# Side-chain replacements in a minibinder against a DUF3168 domain-containing protein

The target was a DUF3168 domain-containing protein from Actinomycetes.

Target sequence: MSSPLFRPTSLLVCSAWLRLASGVRVDTKLPDTVDEALRTDGFIRIGGALGGDPGLEVPMRNPVVFVECWVAPNPGGQGDPQETAWLTADQIAARLLEATWDRQLQGVDVDLSTFGNYAPARVHDVIALTEPERVEEEKSDFARVDIDLAFTWTQGA

Starting binder sequence: RRRRRGRLSREDKETLLRRILEKRAPYGDEERERMAALFSEEAATLSDDDLYDFIQAVFYYFLFN

Here is the predicted structure of the unmutated complex.
Amino acid sequence: MSSPLFRPTSLLVCSAWLRLASGVRVDTKLPDTVDEALRTDGFIRIGGALGGDPGLEVPMRNPVVFVECWVAPNPGGQGDPQETAWLTADQIAARLLEATWDRQLQGVDVDLSTFGNYAPARVHDVIALTEPERVEEEKSDFARVDIDLAFTWTQGA
Amino acid sequence: RRRRRGRLSREDKETLLRRILEKRAPYGDEERERMAALFSEEAATLSDDDLYDFIQAVFYYFLFN
């Protein structure tokens, strides 16, 4: 459905960048059901964000995003399912950390078309505030590795 | 559930600034190295509340200069 051009938000822009950098699905909620992708590819949950308010004349936003890399154990896979899930979650977070130094992911326009008719947005920089950290989760046997990222992005014309 | 869901600590803000300067004022860029030193000195004098706003201004400087 065609609609007015929406103003991008930090949440959507950061989600798009995370998907581009990792190839992993991104959302604010874990999926309701465990599918093959969650067992093999993993999932990125945005656990929260701070900042991103306009503070300057230029429409620059500087959110800090709390990123969670989740992987479900895969009983049908190779090796120990839980150990493999933790290693995969580590690798997703490491890929994000490496992406913060990848020049091909600096100064990029992110694809917001899956979310709707949004004005263009460009991610100029992503700075890792923390190192990847494994987090034990009491509600499930999922592996979880967290990393906090500071973004610099602008809405395009 | 997480202490990170609140405000960033002073230490977190100082870490963020340091990492910005390491990335955006590369060795060999004389003007940016000079500006990074000035930004570091200014940041040391700021309150916790003012430091985050200053970090946003530092991002702005490197984006447009």

Nothing here was measured; all structures and outcomes were predicted by computation.

## The N-terminal loop and first helix

The first candidate combined R5L, D12L, T15F and K23Q. In the starting template, Arg5 grazed target Leu50, while Asp12 and Thr15 met target Leu129. Binder Lys23 hydrogen-bonded to the target backbone at Thr100 and Val126, lay against Trp101 and Ile127, and formed a salt bridge with Asp125. Relative to the template, the set was predicted to be detrimental to binding. No reliable pose emerged, perhaps partly because neutral glutamine could not reproduce the lysine's network.

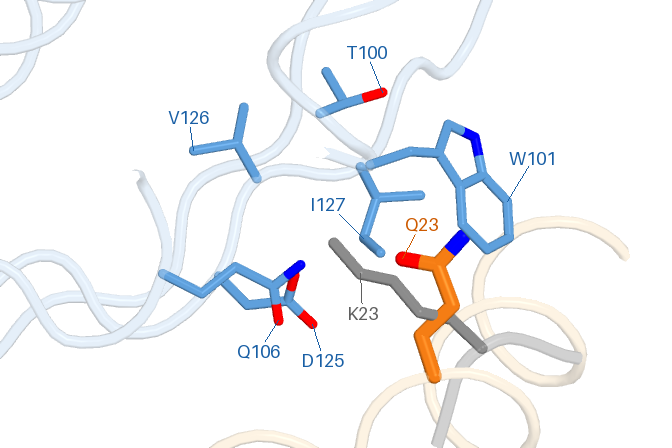
K23Q overlaid on the template pose, with the old side chain gray, the new one orange and target residues, including Thr100, Asp125 and Val126, blue. Throughout, dashed lines are the polar contacts of just the one model drawn; the text follows the consensus of the predictions, so the two can differ.

R1M, R4H, R5H and L16F came next. Binder Arg1 had no steady partner, whereas Arg4, Arg5 and Leu16 touched target Phe66, Leu50 and Ala150, respectively. The variant was a worse predicted binder than the template. Its placement was uncertain, and either lost loop charge or crowding by phenylalanine may have contributed.

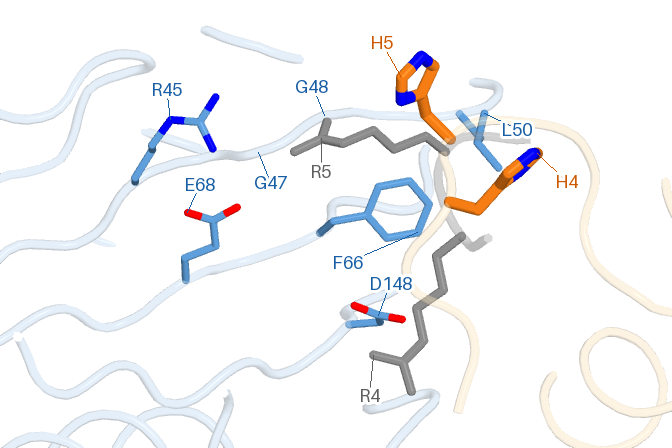
R4H and R5H overlaid on the template pose, near target Leu50 and Phe66.

R5Y, L16F, R19Y and Y60V altered Arg5 and Leu16 again, along with Tyr60, which rested on target Val58 and Met60. Binder Arg19 had engaged the target's Ala128 backbone, Leu129 and Glu131. In essence, the replacements pushed predicted binding downward. The complex was poorly defined, possibly reflecting the loss of the salt bridge to Glu131.

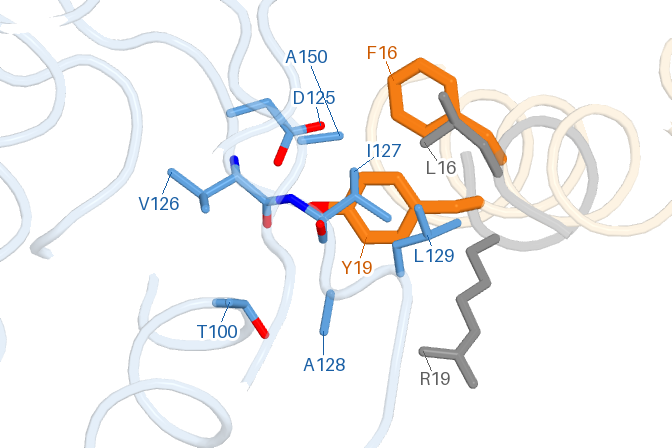
R19Y and L16F overlaid on the template pose, near target Ala128, Leu129 and Ala150.

L16F, R19K, K23S and R24K all fell in the first helix, removing the leucine on target Ala150 and changing the partners of target Glu131 and Asp125. The combination was expected to be detrimental to binding. No dependable contacts were modelled; serine was probably too short to stand in for Lys23.

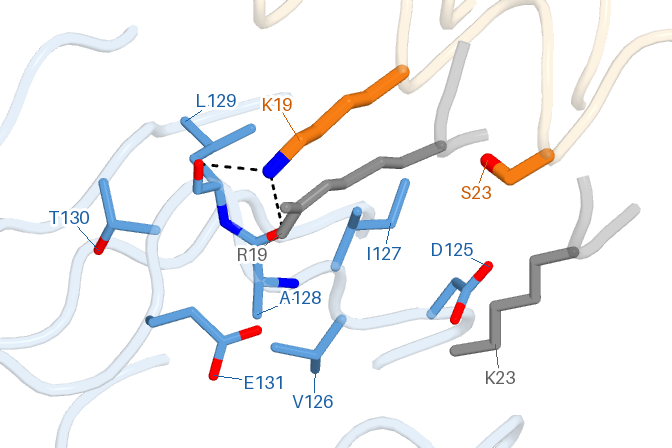
R19K and K23S beside target residues Asp125 to Glu131.

D12F alone replaced an aspartate that brushed target Leu129. This candidate was modelled as a worse binder than the template. It could not be placed reliably, a result that so light an original contact did not explain.

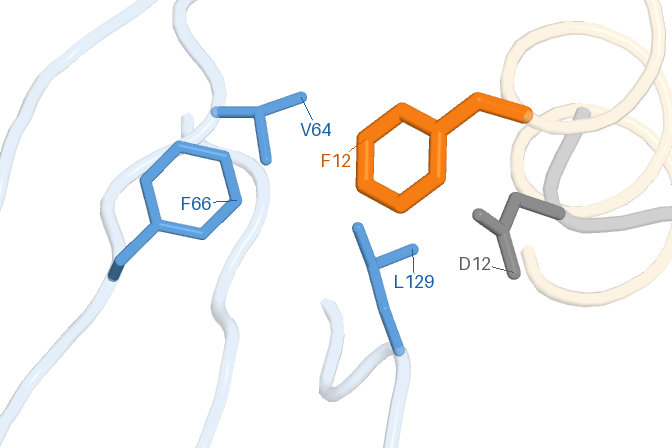
D12F with target Val64, Phe66 and Leu129.

R1F, R5V, G6E and R24Q changed the binder's free Arg1, two residues skimming target Leu50, and Arg24, which paired with target Asp125. Together they pushed computed binding downward. The pose was unresolved, and lowering the positive charge near an acidic surface was a plausible cause.

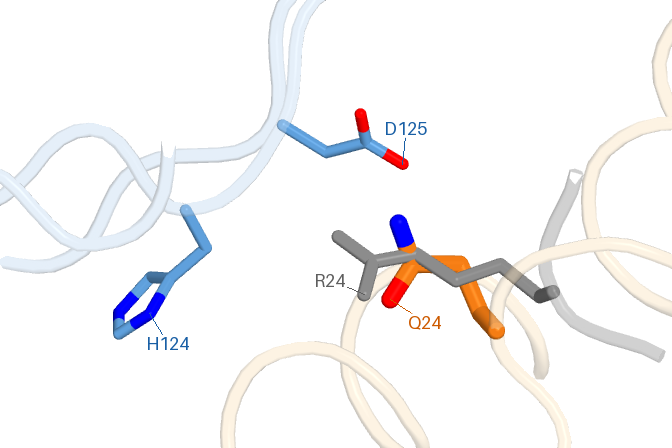
R24Q overlaid on the template pose, beside target His124 and Asp125.

## Contacts around target Asp125 to Glu131

R4M, R19K, Y60L and F64D affected the arginines at target Phe66 and Glu131 and two aromatic residues near target Val58. They were predicted to be detrimental relative to the template. No clear arrangement was found, and the loss of the aromatic rings may have weakened nonpolar packing.

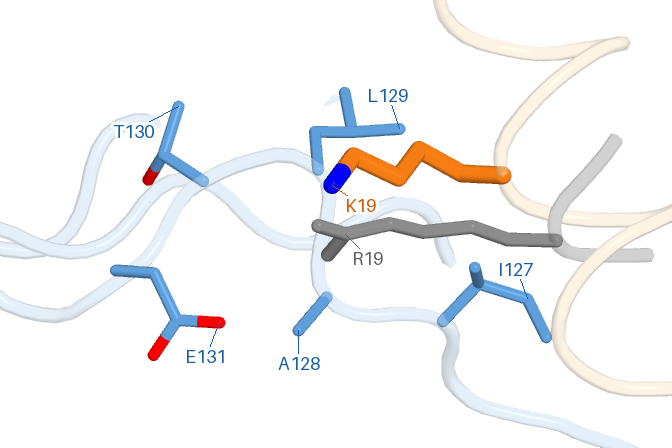
R19K with target Ala128, Leu129 and Glu131.

L8I, I20V, L63V and F64L exchanged hydrophobic residues. Binder Leu8 and Leu63 sat against target Leu50 and His124, while Ile20 and Phe64 grazed target Ile127 and Val58. The variant was a worse predicted binder than the template. Its docking was uncertain, suggesting that shape mattered as well as hydrophobicity.

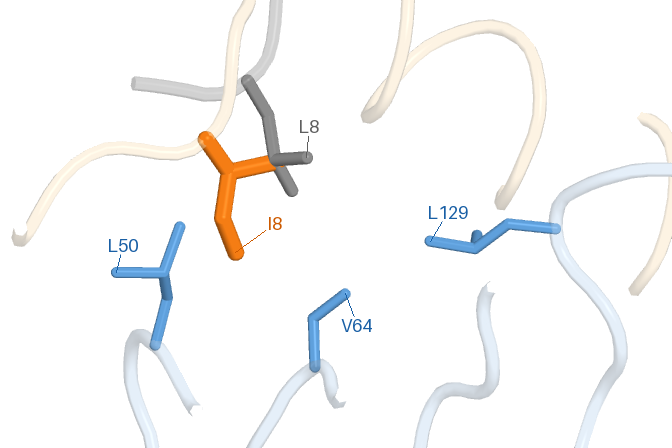
L8I with target Leu50, Val64 and Leu129.

R3H, R19K, R24H and A57K replaced the unengaged Arg3, the arginines paired with target Glu131 and Asp125, and an alanine skimming target Leu56. The set pushed predicted binding upward and became the template. Binder His3 lay on target Phe66 and His24 hydrogen-bonded to target Asp125, while Lys19 made only light contacts and Lys57 no steady ones. The histidines may have fitted better, but no replacement was isolated.

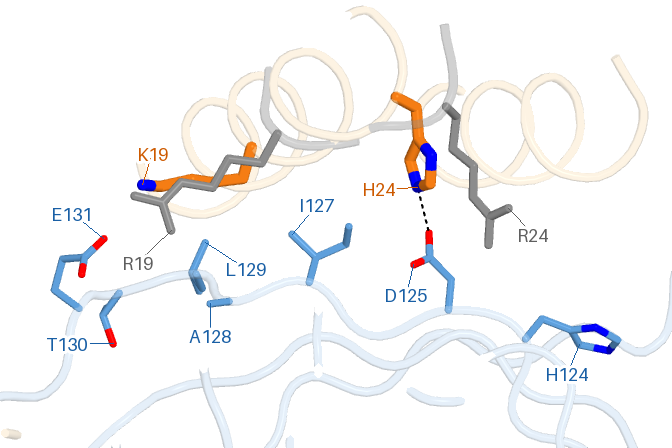
R19K and R24H with target Asp125, Leu129 and Glu131.

H3T, K19I, I20V and Q56H changed the lightly engaged Lys19 and residues resting on target Phe66, Ile127 and Asn62. They were expected to be strongly detrimental to binding. Without a trustworthy pose, the loss could not be traced to any one contact.

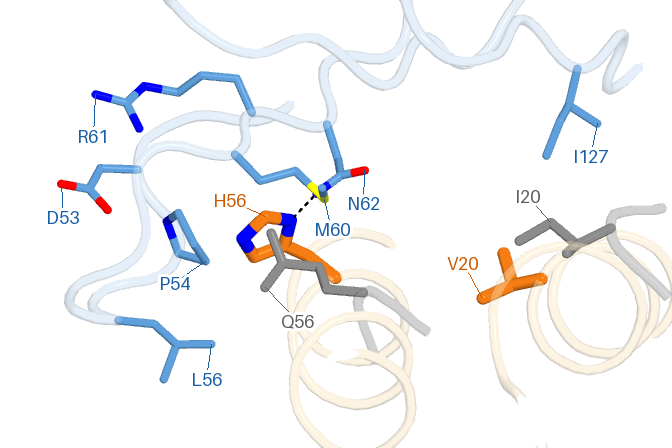
Q56H and I20V with target Asp53, Asn62 and Ile127.

K19A alone shortened the lysine that brushed target Ile127, Ala128, Leu129 and Glu131. The candidate was a worse computed binder than the template. Ala19 no longer reached Glu131, and the pose shifted. Binder Gln56, Lys57 and Leu63 gained contacts with target Asp53, Glu57 and Met60, but binder Thr15 and Leu16 lost their packing, suggesting that the lysine helped position the first helix.

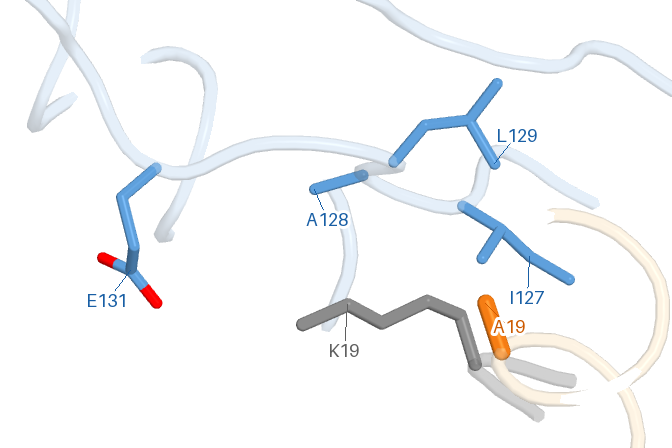
K19A with target Ile127, Ala128, Leu129 and Glu131.

K19L put a larger hydrophobic residue in place of the same lysine. It pushed predicted binding sharply downward, leaving no well-defined pose. Taken with the alanine result, this suggested that a flexible, positive side chain suited the neighborhood of target Glu131, and that branched nonpolar bulk was tolerated less than truncation.

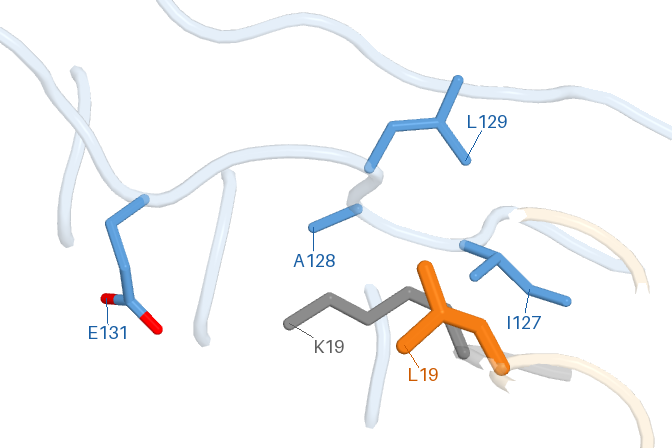
K19L with target Ile127, Ala128, Leu129 and Glu131.

R1T, R7S, K23R and Y52F altered the binder's Lys23 network, Arg1 (now paired with target Asp148), Arg7 (grazing target Leu50) and Tyr52 (hydrogen-bonded to the target Asn62 backbone). The set was predicted to be detrimental to binding. The pose was indeterminate; arginine kept the charge at position 23, but its broader end may have fitted poorly.

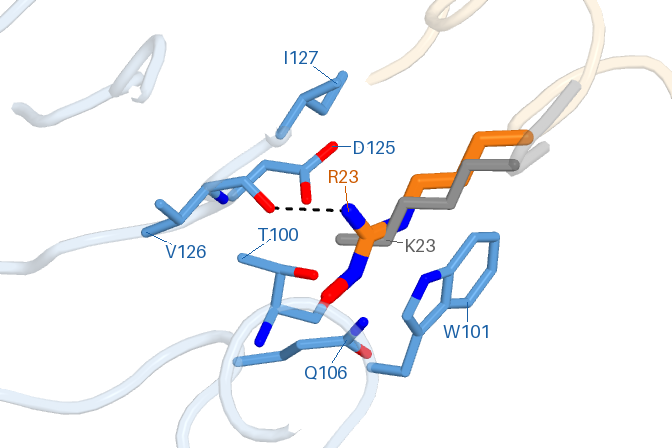
K23R with target Thr100, Trp101, Asp125 and Val126.

## The first and third helices

F59I replaced a third-helix phenylalanine that lay against target Ile127. The variant was a far better predicted binder than the template and was carried forward. Ile59 settled against target Met60 and Thr152. Binder Leu63 moved from target His124 to Asp125 and Thr152, binder Phe64 reached His124, and binder Leu16 left target Ala150. The smaller, branched side chain probably let the helix seat more snugly.

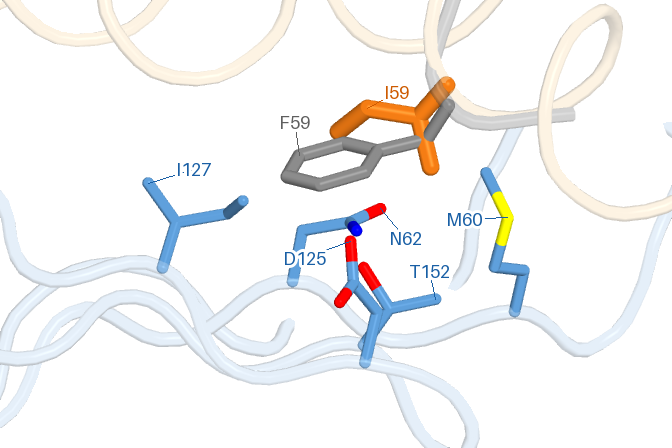
F59I with target Met60, Ile127 and Thr152.

T15S, I20A, H24K and I59V changed the residues on target Leu129, Ile127, Asp125 and the Met60 and Thr152 patch, respectively. They pushed modelled binding steeply downward. No convincing complex resulted, plausibly because trimming several packing side chains left gaps, although the histidine's hydrogen bond may also have mattered.

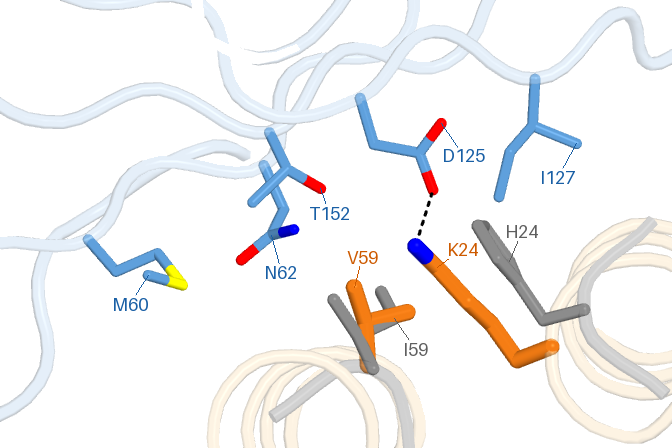
I59V and H24K with target Met60, Asp125 and Thr152.

R1H, K23L, I59H and Y60M replaced Arg1, now near the like-charged target Arg144, together with Lys23 at target Asp125, Ile59 at target Met60 and Tyr60 at target Val58. The combination was expected to be highly detrimental to binding. Placement was unreliable; leucine could make none of the lysine's polar bonds, which probably contributed.

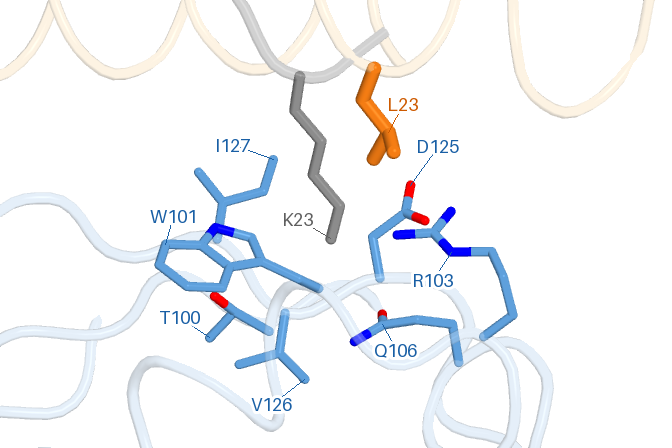
K23L with target Thr100, Trp101, Asp125 and Val126.

P26A, Y27W, T45K and L63I changed three residues without steady partners and the leucine on target Asp125 and Thr152. This candidate was a better predicted binder than the template and succeeded it. Ala26 met target Trp101, Trp27 lay across target Trp101, Arg103 and Gln106, and Ile63 rested on target His124, while Lys45 stayed unengaged. Binder Arg2 gained salt bridges with target Asp146 and Asp148, and binder Tyr52 lost its hydrogen bond. The broad indole and the removal of a helical proline may have extended the interface, though neither was tested alone.

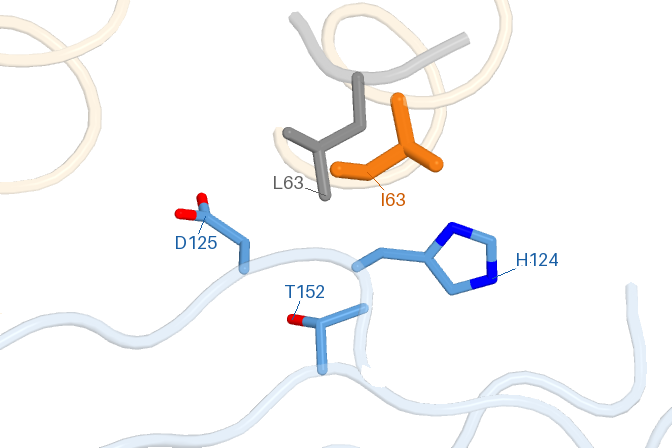
L63I with target His124, Asp125 and Thr152.

R7K, D12E, K19L and S40G replaced residues grazing target Leu50 and Leu129, the lysine lying along target Ile127 to Leu129, and an unengaged second-helix serine. They pushed predicted binding far downward. No settled pose was obtained, as with K19L alone, though glycine may also have loosened its helix.

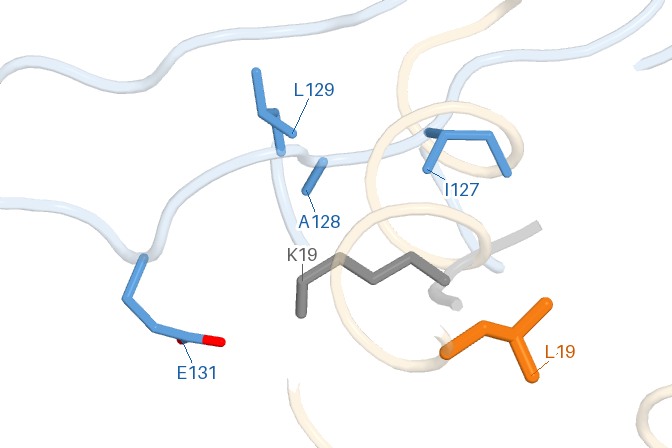
K19L overlaid on the template pose, near target Ile127, Leu129 and Glu131.

## The whole interface

The best design carried R3H, R19K, R24H, P26A, Y27W, T45K, A57K, F59I and L63I. It was predicted to bind far better than the start, with a confidently modelled interface.

Final binder sequence: RRHRRGRLSREDKETLLRKILEKHAAWGDEERERMAALFSEEAAKLSDDDLYDFIQKVIYYFIFN

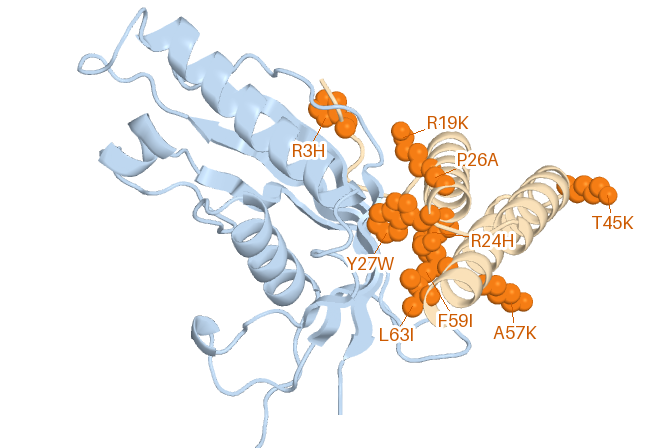
The final complex, with the target pale blue, the binder pale orange and side chains differing from the start as orange spheres.

The predictions favored a first helix running along target Asp125 to Leu129. There, binder Lys23 supplied backbone hydrogen bonds and a salt bridge, His24 a further hydrogen bond, and Thr15, Leu16, Lys19 and Ile20 the packing. In the third helix they favored compact, hydrophobic Ile59 against target Met60 and Thr152, flanked by Tyr60 on target Val58 and Ile63 on target His124. At the edges, Ala26 and Trp27 covered target Trp101, Leu8 met target Leu50 and Val64, and Arg2 paired with target Asp146 and Asp148.

Single replacements gave the firmest guidance, favoring isoleucine over phenylalanine at binder position 59, lysine over alanine or leucine at 19, and aspartate over phenylalanine at 12. Less certainly, because the changes came in groups, the predictions argued against replacing Lys23 or Tyr60 and against shortening Ile20.